# Substitutions in an antibody Fv against a UPF0033 domain protein

The target was a UPF0033 domain-containing protein from a Euryarchaeota archaeon, or possibly one domain of it. The site covered a strand near its N terminus, the following loop and helix, and neighbouring loops.

Target sequence: MAAPHSQVLDVLGTYCPVPVIETRRVIRGLSEPLELKLLTDDPETLHDIPALLERTGGKVLSVEDHEPGGWCLTLRLEPQKSA

Starting Fv: VH: QVQLQESGPGLVKPSETLSLTCTVSGGSVSDDSYYWGWIRQPPGKGLEWIGSIYELEIPNYNPSLKSRVTISVDTSKNQFSLKMNSMTAADTAVYYCAREQRAVFIWNGGQPRERDIYWGQGTLVTVSS VL: QSALTQPPSVSGAPGQRVAISCTGSSADGGVSFRVHWYQQLPRTAPKLLIYGNSYRPSGVPDRFSGSQSGTSASLVITGLQPEDEADYFCQSLDRSRRAQVFGTGTKVTVL

Structure prediction before any mutation:
Amino acid sequence: MAAPHSQVLDVLGTYCPVPVIETRRVIRGLSEPLELKLLTDDPETLHDIPALLERTGGKVLSVEDHEPGGWCLTLRLEPQKSA
Amino acid sequence: QVQLQESGPGLVKPSETLSLTCTVSGGSVSDDSYYWGWIRQPPGKGLEWIGSIYELEIPNYNPSLKSRVTISVDTSKNQFSLKMNSMTAADTAVYYCAREQRAVFIWNGGQPRERDIYWGQGTLVTVSS
Amino acid sequence: QSALTQPPSVSGAPGQRVAISCTGSSADGGVSFRVHWYQQLPRTAPKLLIYGNSYRPSGVPDRFSGSQSGTSASLVITGLQPEDEADYFCQSLDRSRRAQVFGTGTKVTVL
């Protein structure tokens, strides 16, 4: 195996609202729960993503420092039922 | 291929408002894979980002210009626009519109995706009495 | 002042190597760890040359390469050719201003 099996959403070098918008796009496309690693160097992501997940039934599993800078958030994302 | 073309007045009087329009062809301003932005370059000087807009959401603006800048999208004409109030001689510049690929990577053991940024040709705006 | 500083000019003969530095100068947070490079030929719009520190878009020759270490990034041109004579700008995010910023620009002259 050449690479890890987990999925990574890399939004380093971006700023609000990009990290939230891109995470929401991942959620909208889900058919089953997903564990996702989100790489960000915008500190507003640390507040905005938990709020998004609260509204969409997911949760933040961990927040770790990312070298050379920023954070890696490990997320549990849930599919959204359509009406 | 996508093409971006700036249009608007080449001359603006001090204290007046600049209005520029970017017409998109070969693509759609409604394509949610992209941001739509404005960047300027005073003659012989460097580049300054003005702002960018996501679809119909609230735009992000350069804080040094935020109080006098508005960026908007007109989907019916496949255009996005820049309005800048209170122009001065310091605002004389070439104004570029730009399409930016969202710089995101989603991979399951794969490769980073190529970022695609496409600039318009630019239009000179001179601020003079 | 720009938060990203570049040397004003560099020069080289055809076939030689030139390097351009891009250094963050913000006291509060510095350069984002994703630096992009643009080439601007005279009287033309900039073109993306390197993205995400070191990746080349399709169509960019491999004599162009980028790297990043700490708060500094570098663009290297090997096998310098006359058509490489242009202005080169780095670009990133100024975290303290929450704004995209361009470097001060470097003129490459081919002797």

Every structure and outcome here came from a computational prediction, not an experiment. Numbering is sequential along each chain rather than by an antibody scheme. Binder residues carry VH or VL, and unprefixed residues belong to the target.

## V to K at VH position 104

VH V104, in CDR-H3, rested against target L9 and E22. With lysine there, the mutant performed about as well in silico as the starting design, which remained the incumbent, or best so far. The lysine only grazed L9 and D10, but new packing by VH A103 and VH F105 may have compensated.

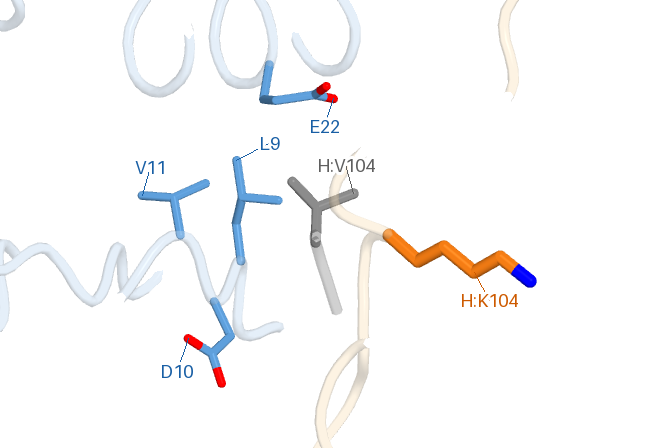
V to K at VH position 104 near L9, D10 and E22, with the old side chain gray, the new one orange and target residues blue. Throughout, dashed lines are the polar contacts of just the one model drawn; the text counts only contacts that most of the models share.

## Y to W at VH position 35

In CDR-H1, VH Y35 lay against V18 on the target helix. Tryptophan left predicted binding essentially unchanged and was not kept. It found no lasting contact, and the pose shifted, with VH V104 and VH I106 gaining backbone hydrogen bonds to the target strand. Gains and losses may have cancelled.

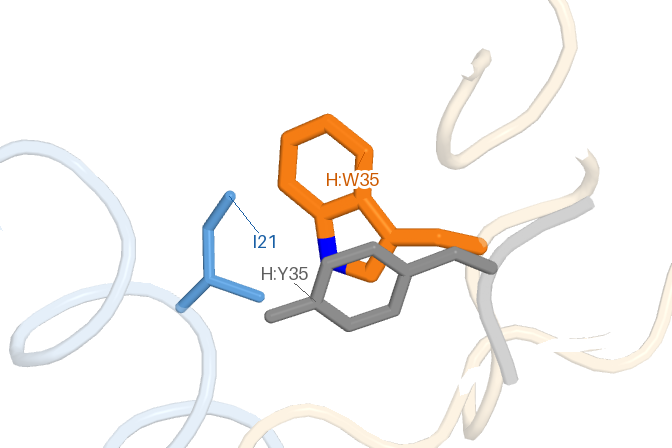
Y to W at VH position 35 near I21, with the old binder overlaid on the new pose.

## R to Y at VL position 34

VL R34, in CDR-L1, formed a salt bridge with D10 and touched L12 and G13. The tyrosine mutant outperformed the incumbent in silico and replaced it. Its ring met L12, D41 and P68, and it hydrogen-bonded to the G69 backbone. Reaching across these loops plausibly outweighed the lost charge pair.

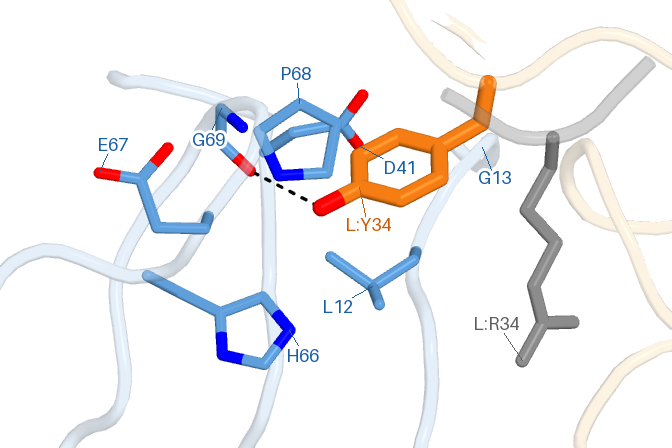
R to Y at VL position 34, with L12, D41, P68 and G69.

## Y to H at VH position 54

VH Y54, in CDR-H2, covered V18 and I21 and hydrogen-bonded to E22. Histidine was predicted to impair binding, so tyrosine stayed. The smaller, more polar ring held no steady contact, probably because it could neither cover the helix's hydrophobic patch nor reach E22.

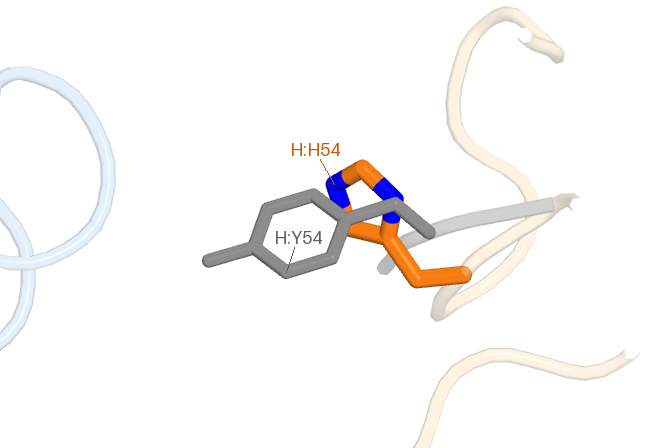
Y to H at VH position 54, with the old binder overlaid on the new pose and no target residue close enough to draw.

## F to I at VH position 105 and I to Y at VH position 106

VH F105 touched L9 and V26, while VH I106 lay against V8 and paired with its backbone. This mutant was expected to be a stronger binder and became the incumbent. VH I105 settled against Q7 and L9, and VH Y106 kept the V8 interactions while adding packing and a hydrogen bond to D10. The pair probably fitted the strand better, though neither substitution could be credited alone.

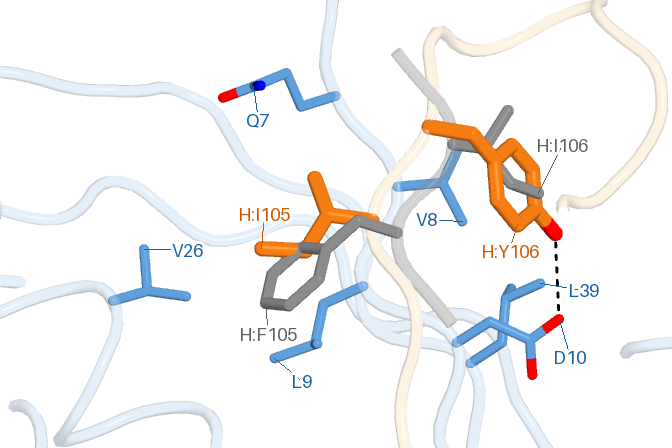
F to I at VH position 105 and I to Y at VH position 106, beside Q7, V8, L9 and D10.

## R to A at VH position 102

VH R102, in CDR-H3, only brushed D10, V11, T14, Y15 and V18. Alanine was predicted to improve binding and was carried forward. It too made only glancing contacts, while VH Y35 gained packing against T14. A long, charged side chain without a firm partner is costly at an interface, which may explain why trimming it helped.

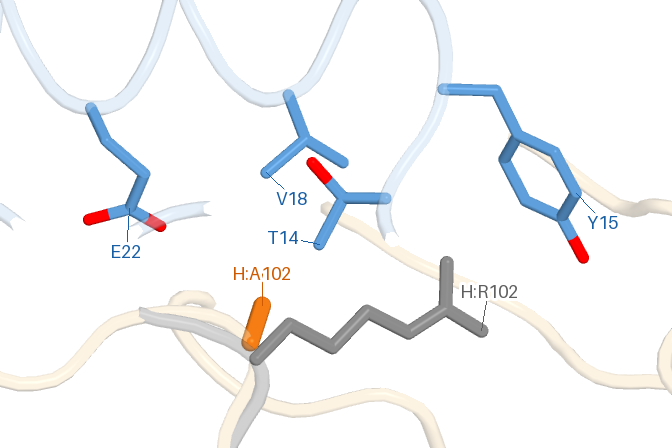
R to A at VH position 102, with T14, Y15, V18 and E22.

## R to F at VH position 115

VH R115, also in CDR-H3, formed a salt bridge with D10. The phenylalanine mutant underperformed in silico by a wide margin and was dropped. The ring made no stable contact. Unlike VH R102, this arginine had an acidic partner, and leaving D10 without it was probably costly.

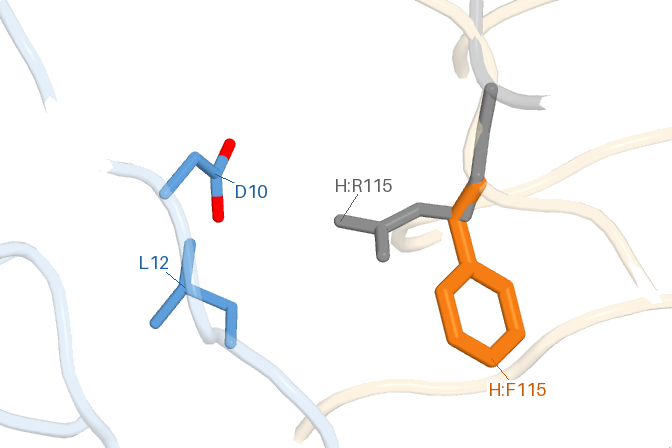
R to F at VH position 115, near D10 and L12.

## A to R at VH position 103 and I to Y at VH position 105

VH A103 sat against E22, and VH I105 against Q7 and L9. The mutant was expected to be a weaker binder, so the incumbent stood. Both larger residues kept the same partners, and the arginine gained no salt bridge with E22. Packing against T14 and S6 was lost elsewhere, suggesting that the bulk disturbed the fit, but the substitutions could not be judged separately.

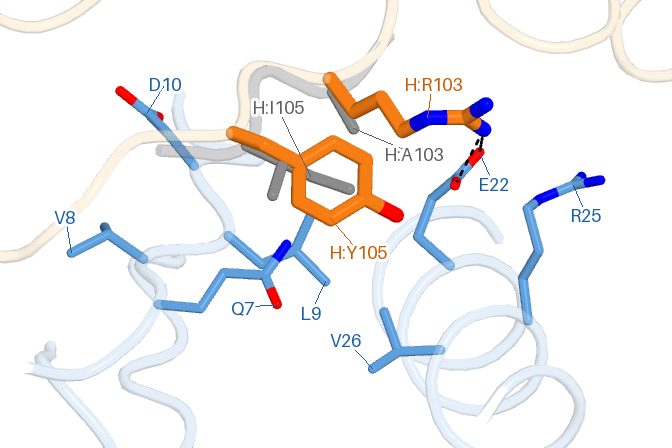
A to R at VH position 103 and I to Y at VH position 105, with Q7, L9 and E22.

## Y to D at VH position 35

VH Y35 now touched both T14 and V18. Aspartate was predicted to impair binding and was discarded. It formed a salt bridge with R25 but sat near the like-charged E22, and VH D32 and VH E55 lost their own bridges to R25. Repulsion and competition for R25 may have mattered more than lost packing, which the tryptophan mutant had tolerated.

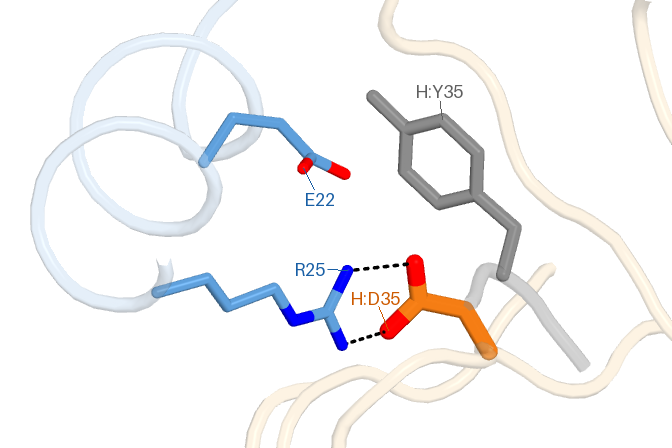
Y to D at VH position 35 near E22 and R25, with the old binder overlaid on the new pose.

## Y to I at VL position 34

VL Y34 contacted L12, D41, P68 and G69 and hydrogen-bonded to the E67 and G69 backbones. With isoleucine, the mutant underperformed in silico, and tyrosine was retained. Isoleucine reached only L12 and G13, presumably lacking the length and hydroxyl to engage the farther loop.

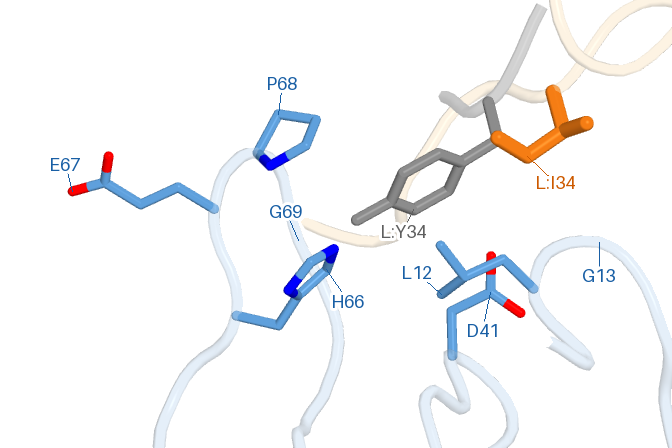
Y to I at VL position 34, with L12, G13, D41, P68 and G69.

## L to N at VL position 93

VL L93, in CDR-L3, nestled against G13, T14 and Y15. Predictions made the asparagine mutant a weaker binder, and it was set aside. Asparagine hydrogen-bonded to the G13 backbone and still touched G13 and Y15, but lost T14. The new bond probably did not repay the cost of burying a polar amide.

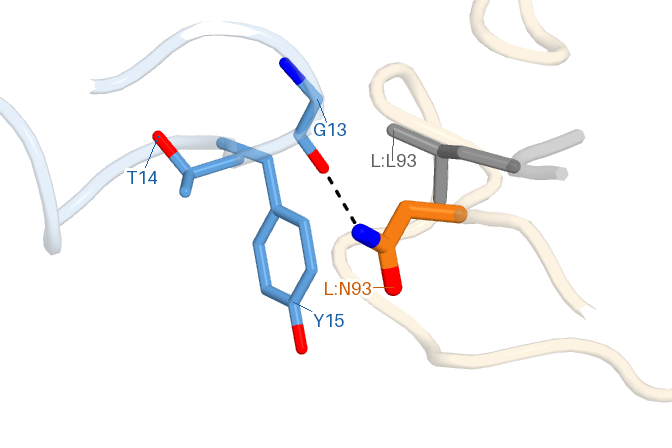
L to N at VL position 93, beside G13, T14 and Y15.

## Y to N at VH position 106 and N to G at VH position 108

VH Y106 paired with the V8 backbone and leaned on that residue, while VH N108 did the same with S6 and also touched K37. Together the substitutions were predicted to impair binding severely, and neither was kept. VH N106 retained only the backbone bond, and VH G108 scarcely reached S6. Lost packing and glycine's flexibility may both have loosened the loop from the strand.

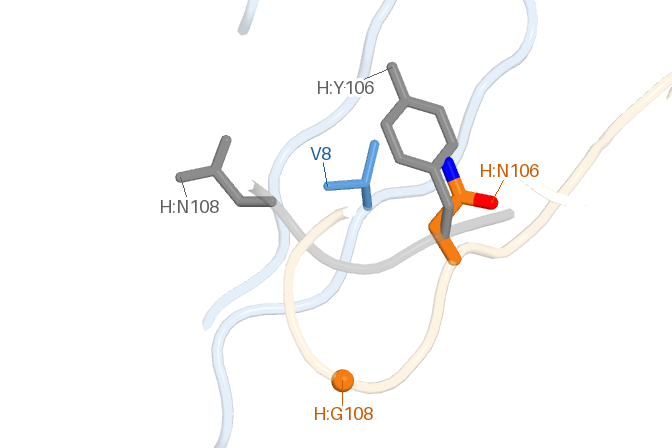
Y to N at VH position 106 and N to G at VH position 108 near V8, with the old binder overlaid on the new pose.

## Y to E at VH position 35 and A to V at VH position 102

VH Y35 rested on T14 and V18, which VH A102 only skimmed, along with D10, V11 and E22. This mutant outperformed the incumbent in silico and took its place. VH V102 now packed against T14 and V18, while VH E35 had no consistent contact. Valine may have taken over the tyrosine's role, with glutamate avoiding aspartate's close approach to E22, but neither was tested alone. The gain came even though VL Y34 lost contacts with D41, P68 and G69.

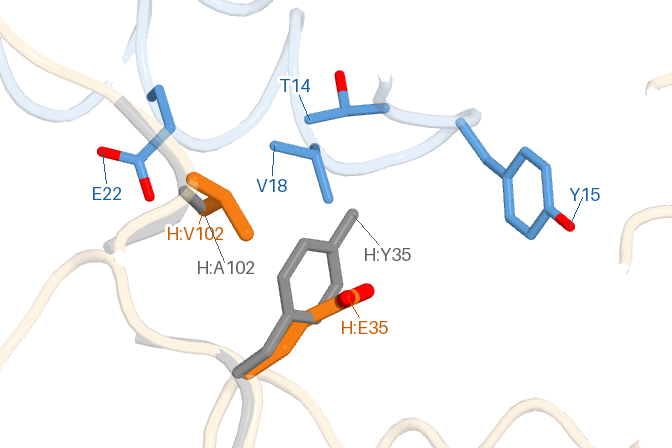
Y to E at VH position 35 and A to V at VH position 102, with T14, Y15, V18 and E22.

## R to H at VL position 98

VL R98, in CDR-L3, lay against Y15 and hydrogen-bonded to the C16 backbone. Histidine made no appreciable difference in silico, so arginine stayed. It reproduced both interactions, suggesting that a full positive charge was unnecessary here.

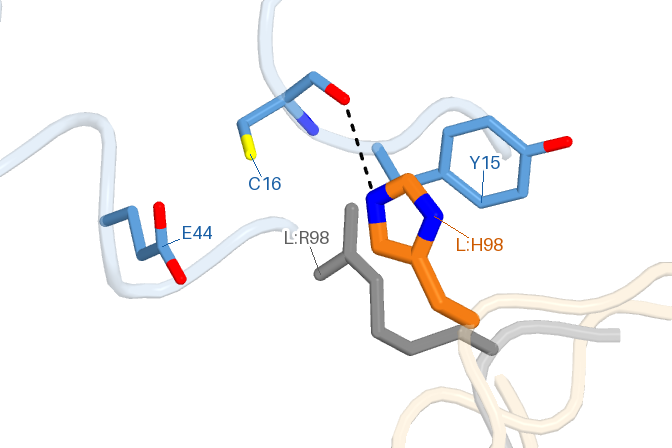
R to H at VL position 98, near Y15, C16 and E44.

## E to D at VH position 55 and R to H at VL position 95

VH E55, in CDR-H2, touched I21 and formed a salt bridge with R25, close to the like-charged E22. VL R95, in CDR-L3, made packing contacts and salt bridges with D41 and D42 and hydrogen-bonded to the T14 and D41 backbones. Predicted binding held level, leaving the incumbent in place. VH D55 kept only the R25 bridge, while VL H95 lost its salt bridges, kept its other contacts and added a hydrogen bond to D41. That bond and reduced repulsion from E22 may have offset the losses.

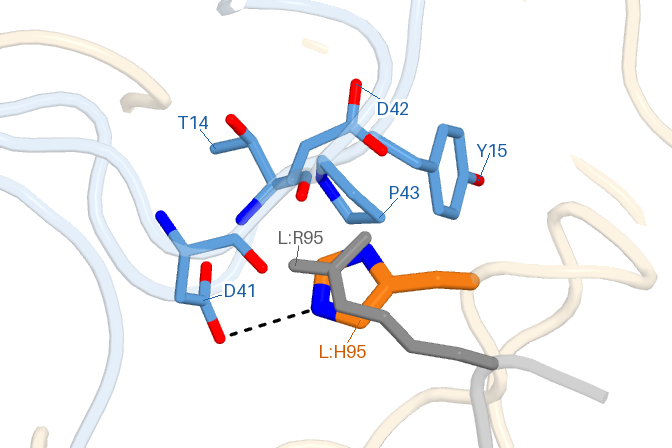
R to H at VL position 95, with T14, D41 and D42.

## N to K at VH position 108

VH N108 hydrogen-bonded to S6, including through the backbone, and touched S6, V8 and K37. The lysine mutant was expected to bind about equally well and was not adopted. It kept the S6 backbone bond and contacted K37 despite their like charges, so backbone pairing may have mattered more than side-chain identity.

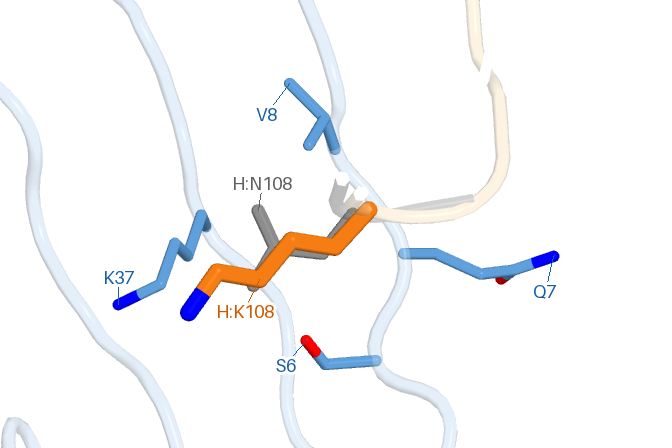
N to K at VH position 108, with S6, V8 and K37.

## The final design and what the predictions favored

The best design carried Y to E at position 35, R to V at position 102, F to I at position 105 and I to Y at position 106 in VH, plus R to Y at position 34 in VL. It far outperformed the starting design in silico, with a confidently predicted interface.

Final Fv: VH: QVQLQESGPGLVKPSETLSLTCTVSGGSVSDDSYEWGWIRQPPGKGLEWIGSIYELEIPNYNPSLKSRVTISVDTSKNQFSLKMNSMTAADTAVYYCAREQVAVIYWNGGQPRERDIYWGQGTLVTVSS VL: QSALTQPPSVSGAPGQRVAISCTGSSADGGVSFYVHWYQQLPRTAPKLLIYGNSYRPSGVPDRFSGSQSGTSASLVITGLQPEDEADYFCQSLDRSRRAQVFGTGTKVTVL

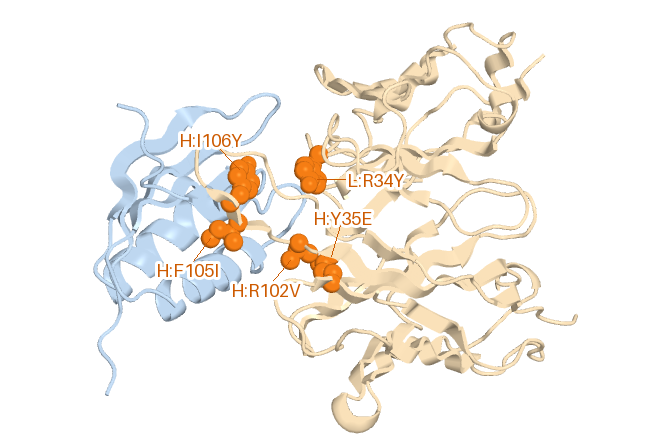
The whole final complex, with the target pale blue, the binder pale orange and side chains that differ from the start as orange spheres.

The predictions favored a CDR-H3 running along the target strand, with VH positions 104, 106 and 108 paired to the backbones of D10, V8 and S6. They preferred VH I105 and VH Y106 as a pair, a small nonpolar residue at VH position 102, and arginine at VH position 115 facing D10.

Around that core, they favored tyrosine at VH position 54 over V18 and I21, tyrosine at VL position 34 beside L12, and hydrophobic leucine at VL position 93 against T14 and Y15. Acidic VH D32 and VH E55 met R25, while VL positions 95 and 98 supplied hydrogen bonds that either arginine or histidine could make.

They disfavored removing the charged partner of D10, putting histidine at VH position 54 or asparagine at VL position 93, and shortening VL position 34 to isoleucine. They also weighed against aspartate at VH position 35 beside E22, enlarging VH positions 103 and 105 together, and stripping down VH positions 106 and 108 together.